A binder for this site on the translation elongation factor-like protein had to suit two kinds of surface at once. The strands presented aromatic and aliphatic side chains among charged ones, while the adjoining loops were mostly polar and partly acidic. The chemical problem was to cover nonpolar surface without stripping water from polar groups and leaving them unpaired.

Target sequence: MEEEQAQKDFGEEVGKVTHFFANINVAVIKLTEGELEDGDTIRIKGATTDFEQDVKSMQIDHEDIEKAEKGQEFGMKVKDRVRKHDKVYKT

Starting minibinder, 86 residues: SVEYMTEEDISKFMIYVVFLFEYDGIKDKKLADEVANLLKETLKSAGKVKKFTEKQQIDRAPELKEAIRQNKSREEILKIINKYIN

All structures and binding outcomes here were predicted by computation, and none was measured. Each variant was made from and compared with the baseline, the best design up to that point.

## Variant 1: E8R and L20D

In binder helix 1, Glu8 had formed a salt bridge with target Lys30 while lying near the like-charged Glu73, and Leu20 had packed against target Ile24. The variant was a better predicted binder and became the baseline. Arg8 paired with target Glu73, Asp20 only grazed target Ile24, and binder Ile58 gained contact with target Asn23. Turning repulsion into attraction probably helped, although the mutations were not tested separately.

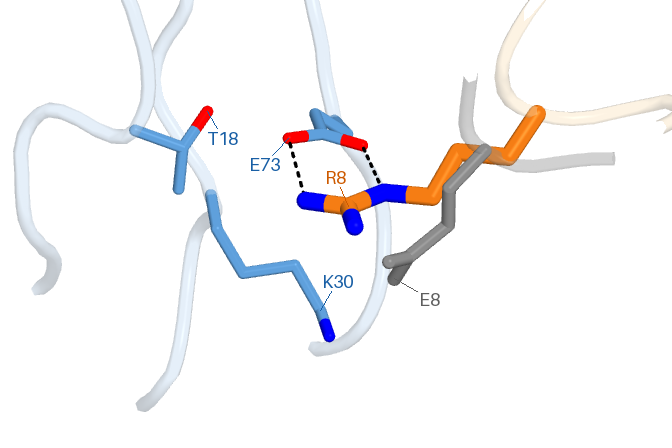
E8R is shown near target Thr18, Lys30 and Glu73, with the old side chain gray, the new one orange and target residues blue. Throughout, dashed lines are the polar contacts of just the one model drawn; the text counts only contacts that most of the models share.

## Variant 2: R8E and Q57W

Binder Arg8 had paired with target Glu73, and Gln57 in helix 3 had lightly touched target Phe21. The calculation disfavored this variant. Glu8 again placed a negative charge beside target Glu73, and Trp57 found no lasting partner. Binder Glu54 reached target Phe21, while binder Ile58 left target Asn23. Renewed repulsion was a likely contributor.

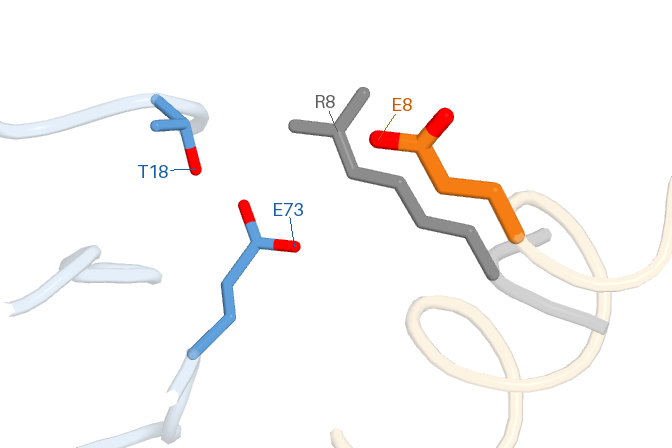
R8E is shown with target Thr18 and Glu73.

## Variant 3: Y16I and D20Y

Binder Tyr16, in helix 1, had packed against target Phe21 and Ile24 and hydrogen-bonded to Asn23, while binder Asp20 had just reached the same isoleucine. The result was a much poorer predicted binder, with no reliable placement on the target. Isoleucine lacks both the ring and the hydroxyl of tyrosine, a plausible cause, though added bulk at position 20 may also have mattered.

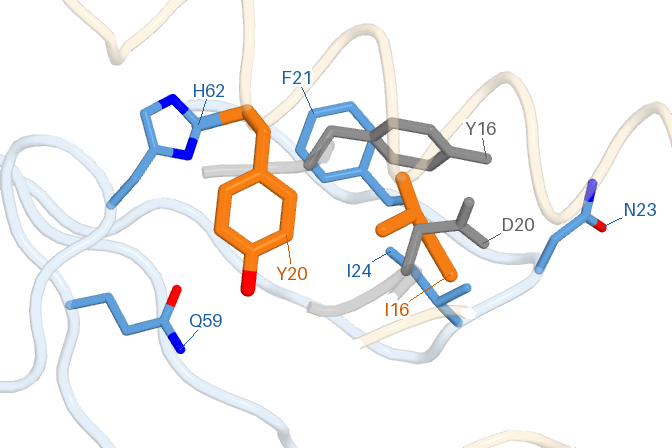
Y16I and D20Y are shown with target Phe21, Asn23, Ile24, Gln59 and His62.

## Variant 4: E3K and Y23P

Glu3, in a binder loop, had made no consistent target contact, whereas Tyr23 in helix 1 had rested on target Ile24. This pair was strongly disfavored, and its bound arrangement was uncertain. Proline removes the aromatic side chain and cannot donate a helical backbone hydrogen bond, making Y23P the more likely cause.

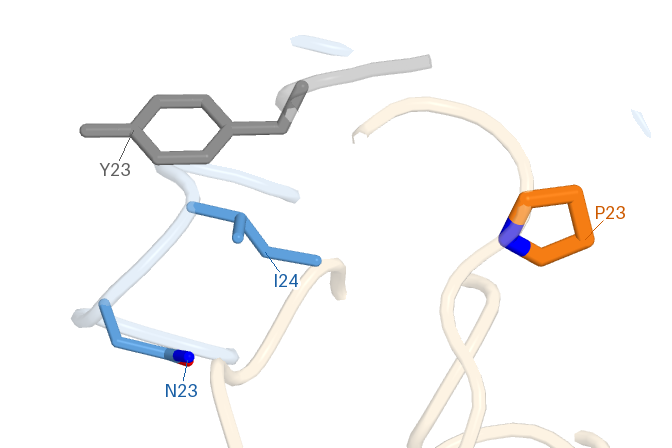
Y23P is overlaid on the baseline pose beside target Asn23 and Ile24.

## Variant 5: R8F and E22I

Binder Arg8 had supplied the salt bridge to target Glu73, and Glu22, further along helix 1, had brushed target Gln59. Predicted binding was much poorer. No dependable complex emerged, so new contacts could not be assigned. Replacing charged side chains with hydrophobic ones near polar target groups may have been costly.

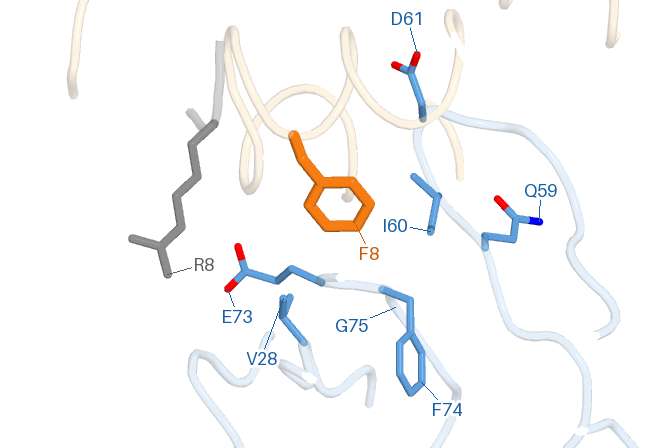
R8F is overlaid on the baseline pose with target Val28, Gln59, Ile60, Asp61, Glu73, Phe74 and Gly75.

## Variant 6: R8A and I15Y

Binder Arg8 had paired with target Glu73, while Ile15 in helix 1 had lain against target Val28, Phe74 and Gly75. The calculation strongly disfavored the variant and could not place it with confidence. Tyrosine may have been too large for this close approach to the strands, but its effect could not be separated from the loss of the salt bridge.

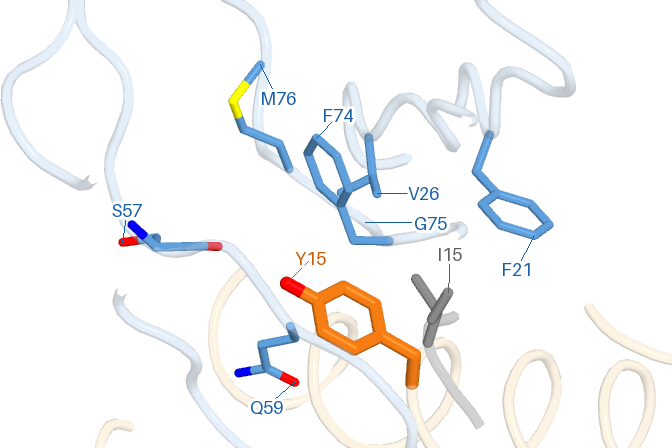
I15Y is overlaid on the baseline pose with target Phe21, Val26, Ser57, Gln59, Phe74, Gly75 and Met76.

## Variant 7: A36S

Ala36 in binder helix 2 had made marginal contact with target His62. Serine gave a poorer predicted binder. Ser36 packed against that histidine, binder Ser11 gained contact with target Asp61, and binder Met14 reached both target residues. These added contacts did not explain the decline.

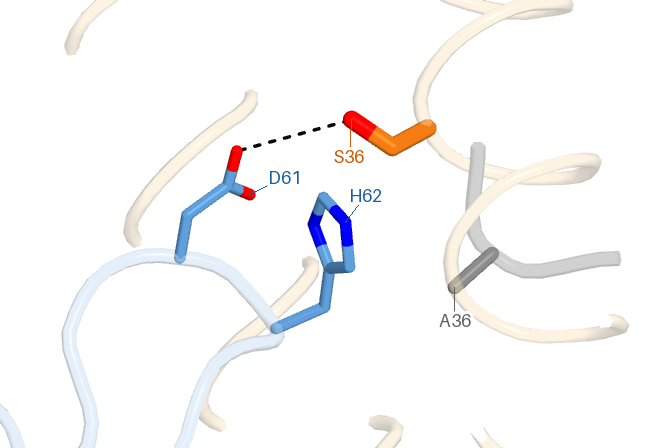
A36S is shown with target Asp61 and His62, with the old binder overlaid on the new pose.

## Variant 8: R8D and D20S

Binder Arg8 had offset the charge of target Glu73, and binder Asp20 had skimmed target Ile24. The combination was disfavored. Ser20 remained equally peripheral, Asp8 brought a like charge close to target Glu73, and binder Ile58 lost contact with target Asn23. As in variant 2, the result suggested that an acid was poorly suited to position 8.

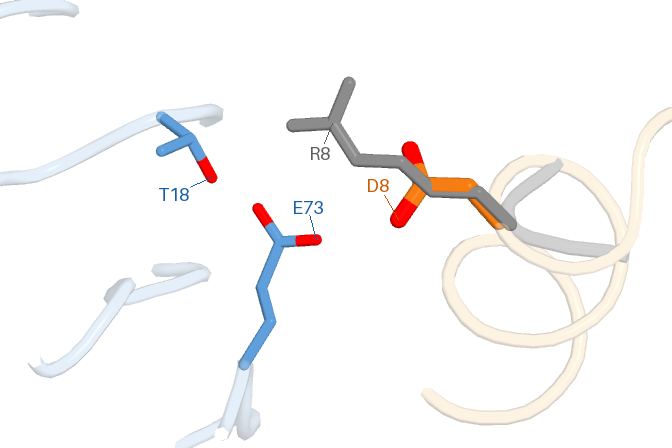
R8D is shown with target Thr18 and Glu73.

## Variant 9: F19I and Y23K

Phe19 in binder helix 1 had nestled among target Val26, Gln59, Gly75, Met76 and Lys77, and binder Tyr23 had covered target Ile24. This was a much poorer predicted binder, lacking a well-defined bound position. Lost aromatic packing at either site could have been responsible.

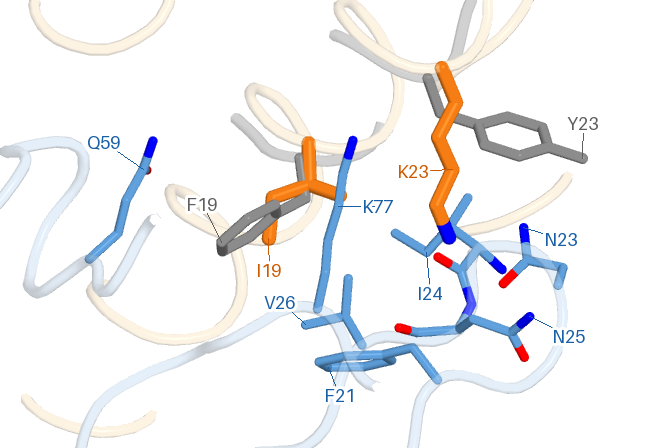
F19I and Y23K are overlaid on the baseline pose with target Phe21, Asn23, Ile24, Asn25, Val26, Gln59 and Lys77.

## Variant 10: F19Y and N37H

Binder Phe19 had occupied the patch around target Val26 and Gly75, while Asn37 in helix 2 had leaned on target His62. The variant was strongly disfavored, and no trustworthy interface was obtained. Tyrosine retained the ring but added a hydroxyl that may have been hard to accommodate. A contribution from His37 could not be excluded.

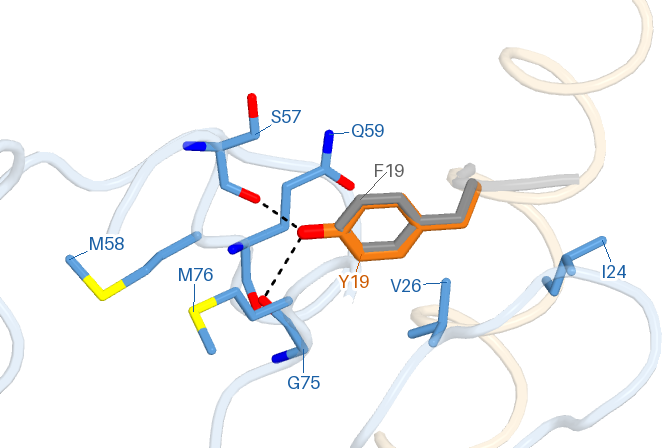
F19Y is shown with target Ile24, Val26, Ser57, Met58, Gln59, Gly75 and Met76.

## Variant 11: F19K

This mutation alone replaced the binder ring that had contacted target Val26, Gln59 and Gly75 through Lys77. It produced a much poorer predicted binder that could not be positioned reliably. The result isolated the importance of Phe19, probably because a flexible, charged side chain could not reproduce its nonpolar packing.

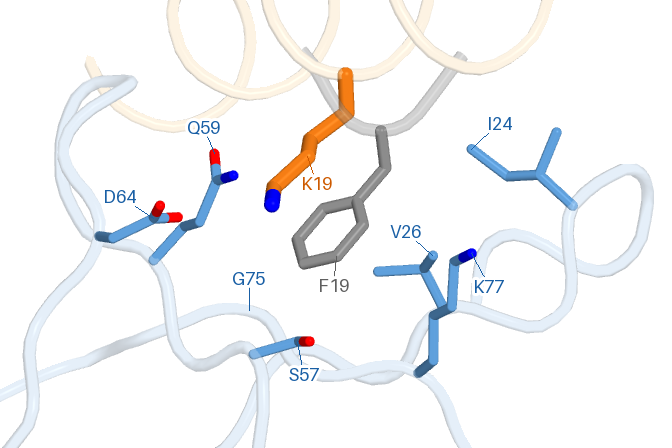
F19K is overlaid on the baseline pose with target Ile24, Val26, Ser57, Gln59, Asp64, Gly75 and Lys77.

## Variant 12: K12I and D33M

Lys12 in binder helix 1 had packed against target Val28, and Asp33 in helix 2 had grazed target His62. The calculation strongly favored this variant, which became the baseline. Ile12 contacted both target Phe21 and Val28, Met33 stayed marginal, and binder Met14 gained contact with target Asp61. A branched hydrocarbon likely suited the nonpolar strand surface better than lysine, although removing an acid at position 33 may also have helped.

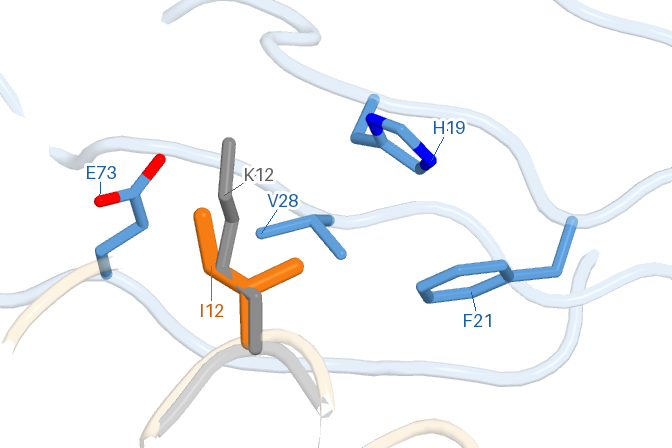
K12I is shown with target His19, Phe21, Val28 and Glu73.

## Variant 13: A36L

In the new baseline, binder Ala36 had no persistent target contact. Leucine was disfavored. Leu36 reached target His62 and binder Tyr16 gained packing against target Asn23, but binder Met14 and Ile58 lost their respective contacts with target Asp61 and Asn23. The larger side chain may have shifted the interface at a net cost.

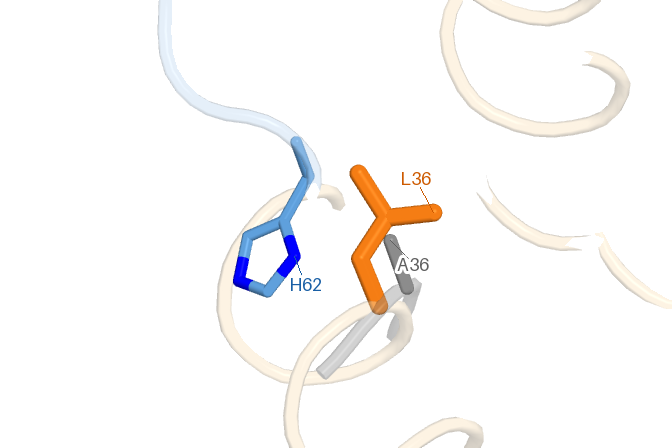
A36L is shown with target His62.

## Variant 14: F19M and I58E

Binder Phe19 had spanned target Val26, Gln59 and Gly75 through Lys77, and Ile58 in helix 3 had touched target Asn23. The variant was a poorer predicted binder. Met19 kept the ring's partners except Lys77, Glu58 still met target Asn23, and binder Met14 left target Asp61. Methionine appeared to be a partial hydrophobic substitute, though Glu58 may have shared in the decline.

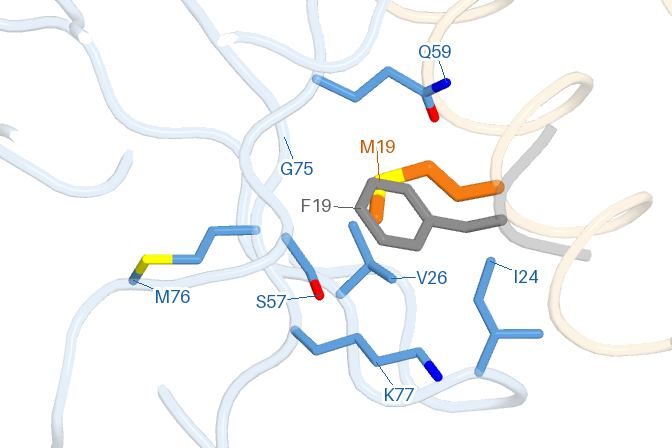
F19M is shown with target Ile24, Val26, Ser57, Gln59, Gly75, Met76 and Lys77.

## Variant 15: M14V and N37D

Met14 in binder helix 1 had rested on target Asp61, and binder Asn37 had hydrogen-bonded to target His62. These mutations were strongly disfavored. Val14 touched both target residues, and Asp37 kept the hydrogen bond while packing against the histidine. Packing against target Asn23 passed from binder Ile58 to Tyr16. The contacts did not account for so large a decline, though a new negative charge near the acidic loop was one possible cause.

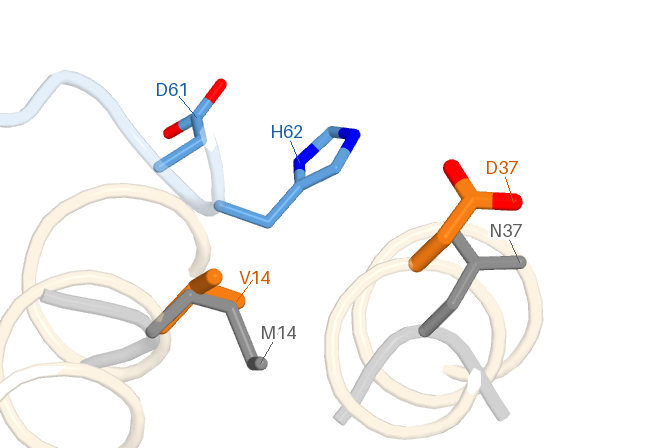
M14V and N37D are shown with target Asp61 and His62.

## Variant 16: V18K and A36L

Val18 in binder helix 1 had packed against target Gln59 and His62, while binder Ala36 had lacked a stable partner. Together the mutations gave a better predicted binder and were carried forward. Lys18 formed a salt bridge with target Asp64 and a hydrogen bond to the backbone of target His62. Binder Lys18, Leu36 and Met14 all packed against that histidine, while binder Ile58 left target Asn23. Because A36L alone had been disfavored, the gain probably came from Lys18 or its combination with Leu36.

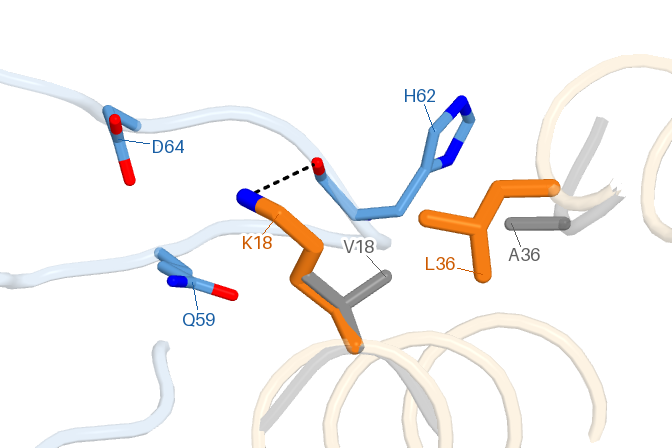
V18K and A36L are shown with target Gln59, His62 and Asp64.

## Variant 17: F19E and E22R

Binder Phe19 had retained its broad contact with the strands, and binder Glu22 had hydrogen-bonded to target Gln59 near the like-charged Asp64. The calculation ranked this variant far below the baseline. Glu19 touched target Val26 and hydrogen-bonded to Gln59 but lost Gly75 through Lys77, and Arg22 scarcely reached target Ser57. Binder Ser11 lost its hydrogen bond to target Asp61, and binder Ile15 left target Phe74. Replacing the ring with a charge likely outweighed any relief of repulsion at position 22.

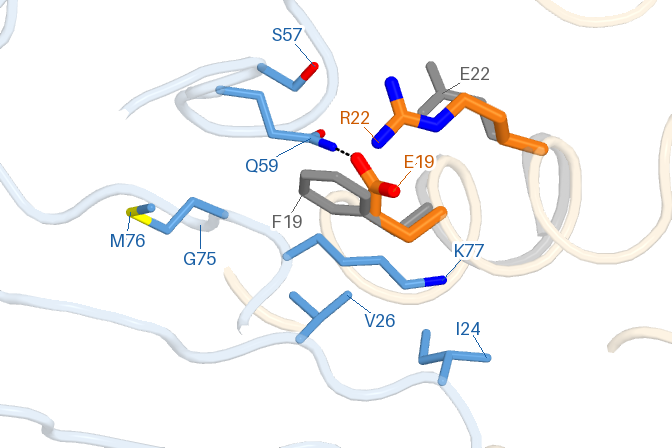
F19E and E22R are shown with target Ile24, Val26, Ser57, Gln59, Gly75, Met76 and Lys77.

## Variant 18: P62N

Pro62 in binder helix 3 had made no sustained contact with the target. The calculation favored asparagine, and the mutation was kept. Asn62 also lacked a target partner, so contacts offered no explanation. Removing a proline may have eased strain in the helix.

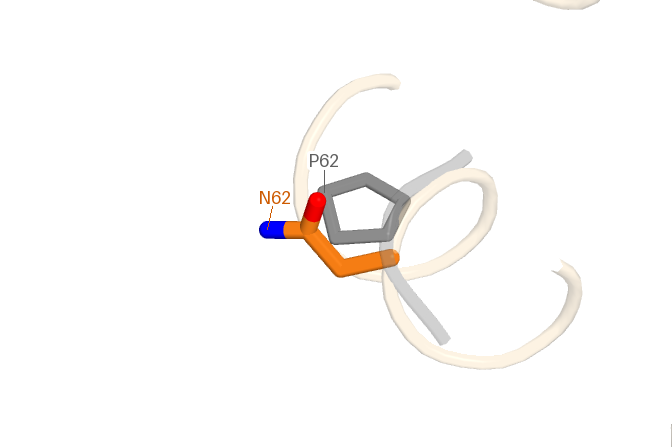
P62N is shown, with no target residue near enough to be drawn.

## The final design and what the predictions favored

Variant 18 was the best design overall and a much better predicted binder than the start, with a confidently modelled interface. It carried E8R, K12I, V18K, L20D, D33M, A36L and P62N.

Final sequence: SVEYMTERDISIFMIYVKFDFEYDGIKDKKLAMEVLNLLKETLKSAGKVKKFTEKQQIDRANELKEAIRQNKSREEILKIINKYIN

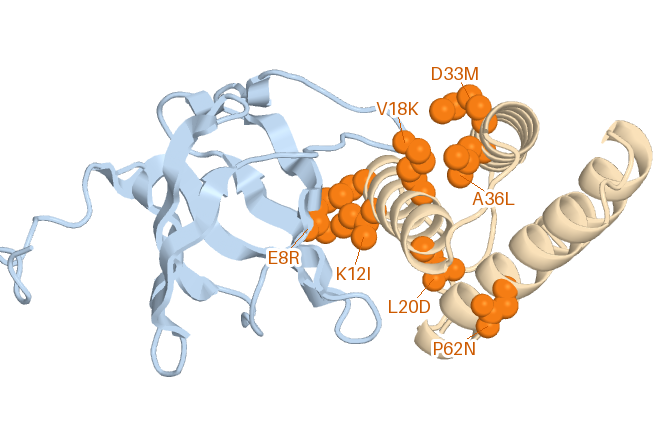
The final complex is shown with the target pale blue, the binder pale orange and side chains that differ from the start as orange spheres.

The predictions favored a binder whose first helix laid a hydrophobic face across the target strands. Phe19, against target Val26, Gln59 and Gly75 through Lys77, was the best-supported requirement, since every variant replacing it was disfavored. Around it, the preferred designs had isoleucine at position 12 against target Phe21, isoleucine at 15 against target Phe74 and Gly75, and tyrosines at 16 and 23 against target Ile24, although these preferences rested on paired mutations.

At the edges, the calculation favored positive side chains opposite target acids, with binder Arg8 facing Glu73 and binder Lys18 facing Asp64. Helix 2 supported the polar loop, where binder Asn37 hydrogen-bonded to target His62 and binder Lys40 paired with target Asp61. The predictions argued against charge or loss of the phenyl ring at binder position 19 and against acids at position 8. More tentatively, they also disfavored an acid at 37, extra bulk at 15, a hydroxyl on the ring at 19 and proline within the helices.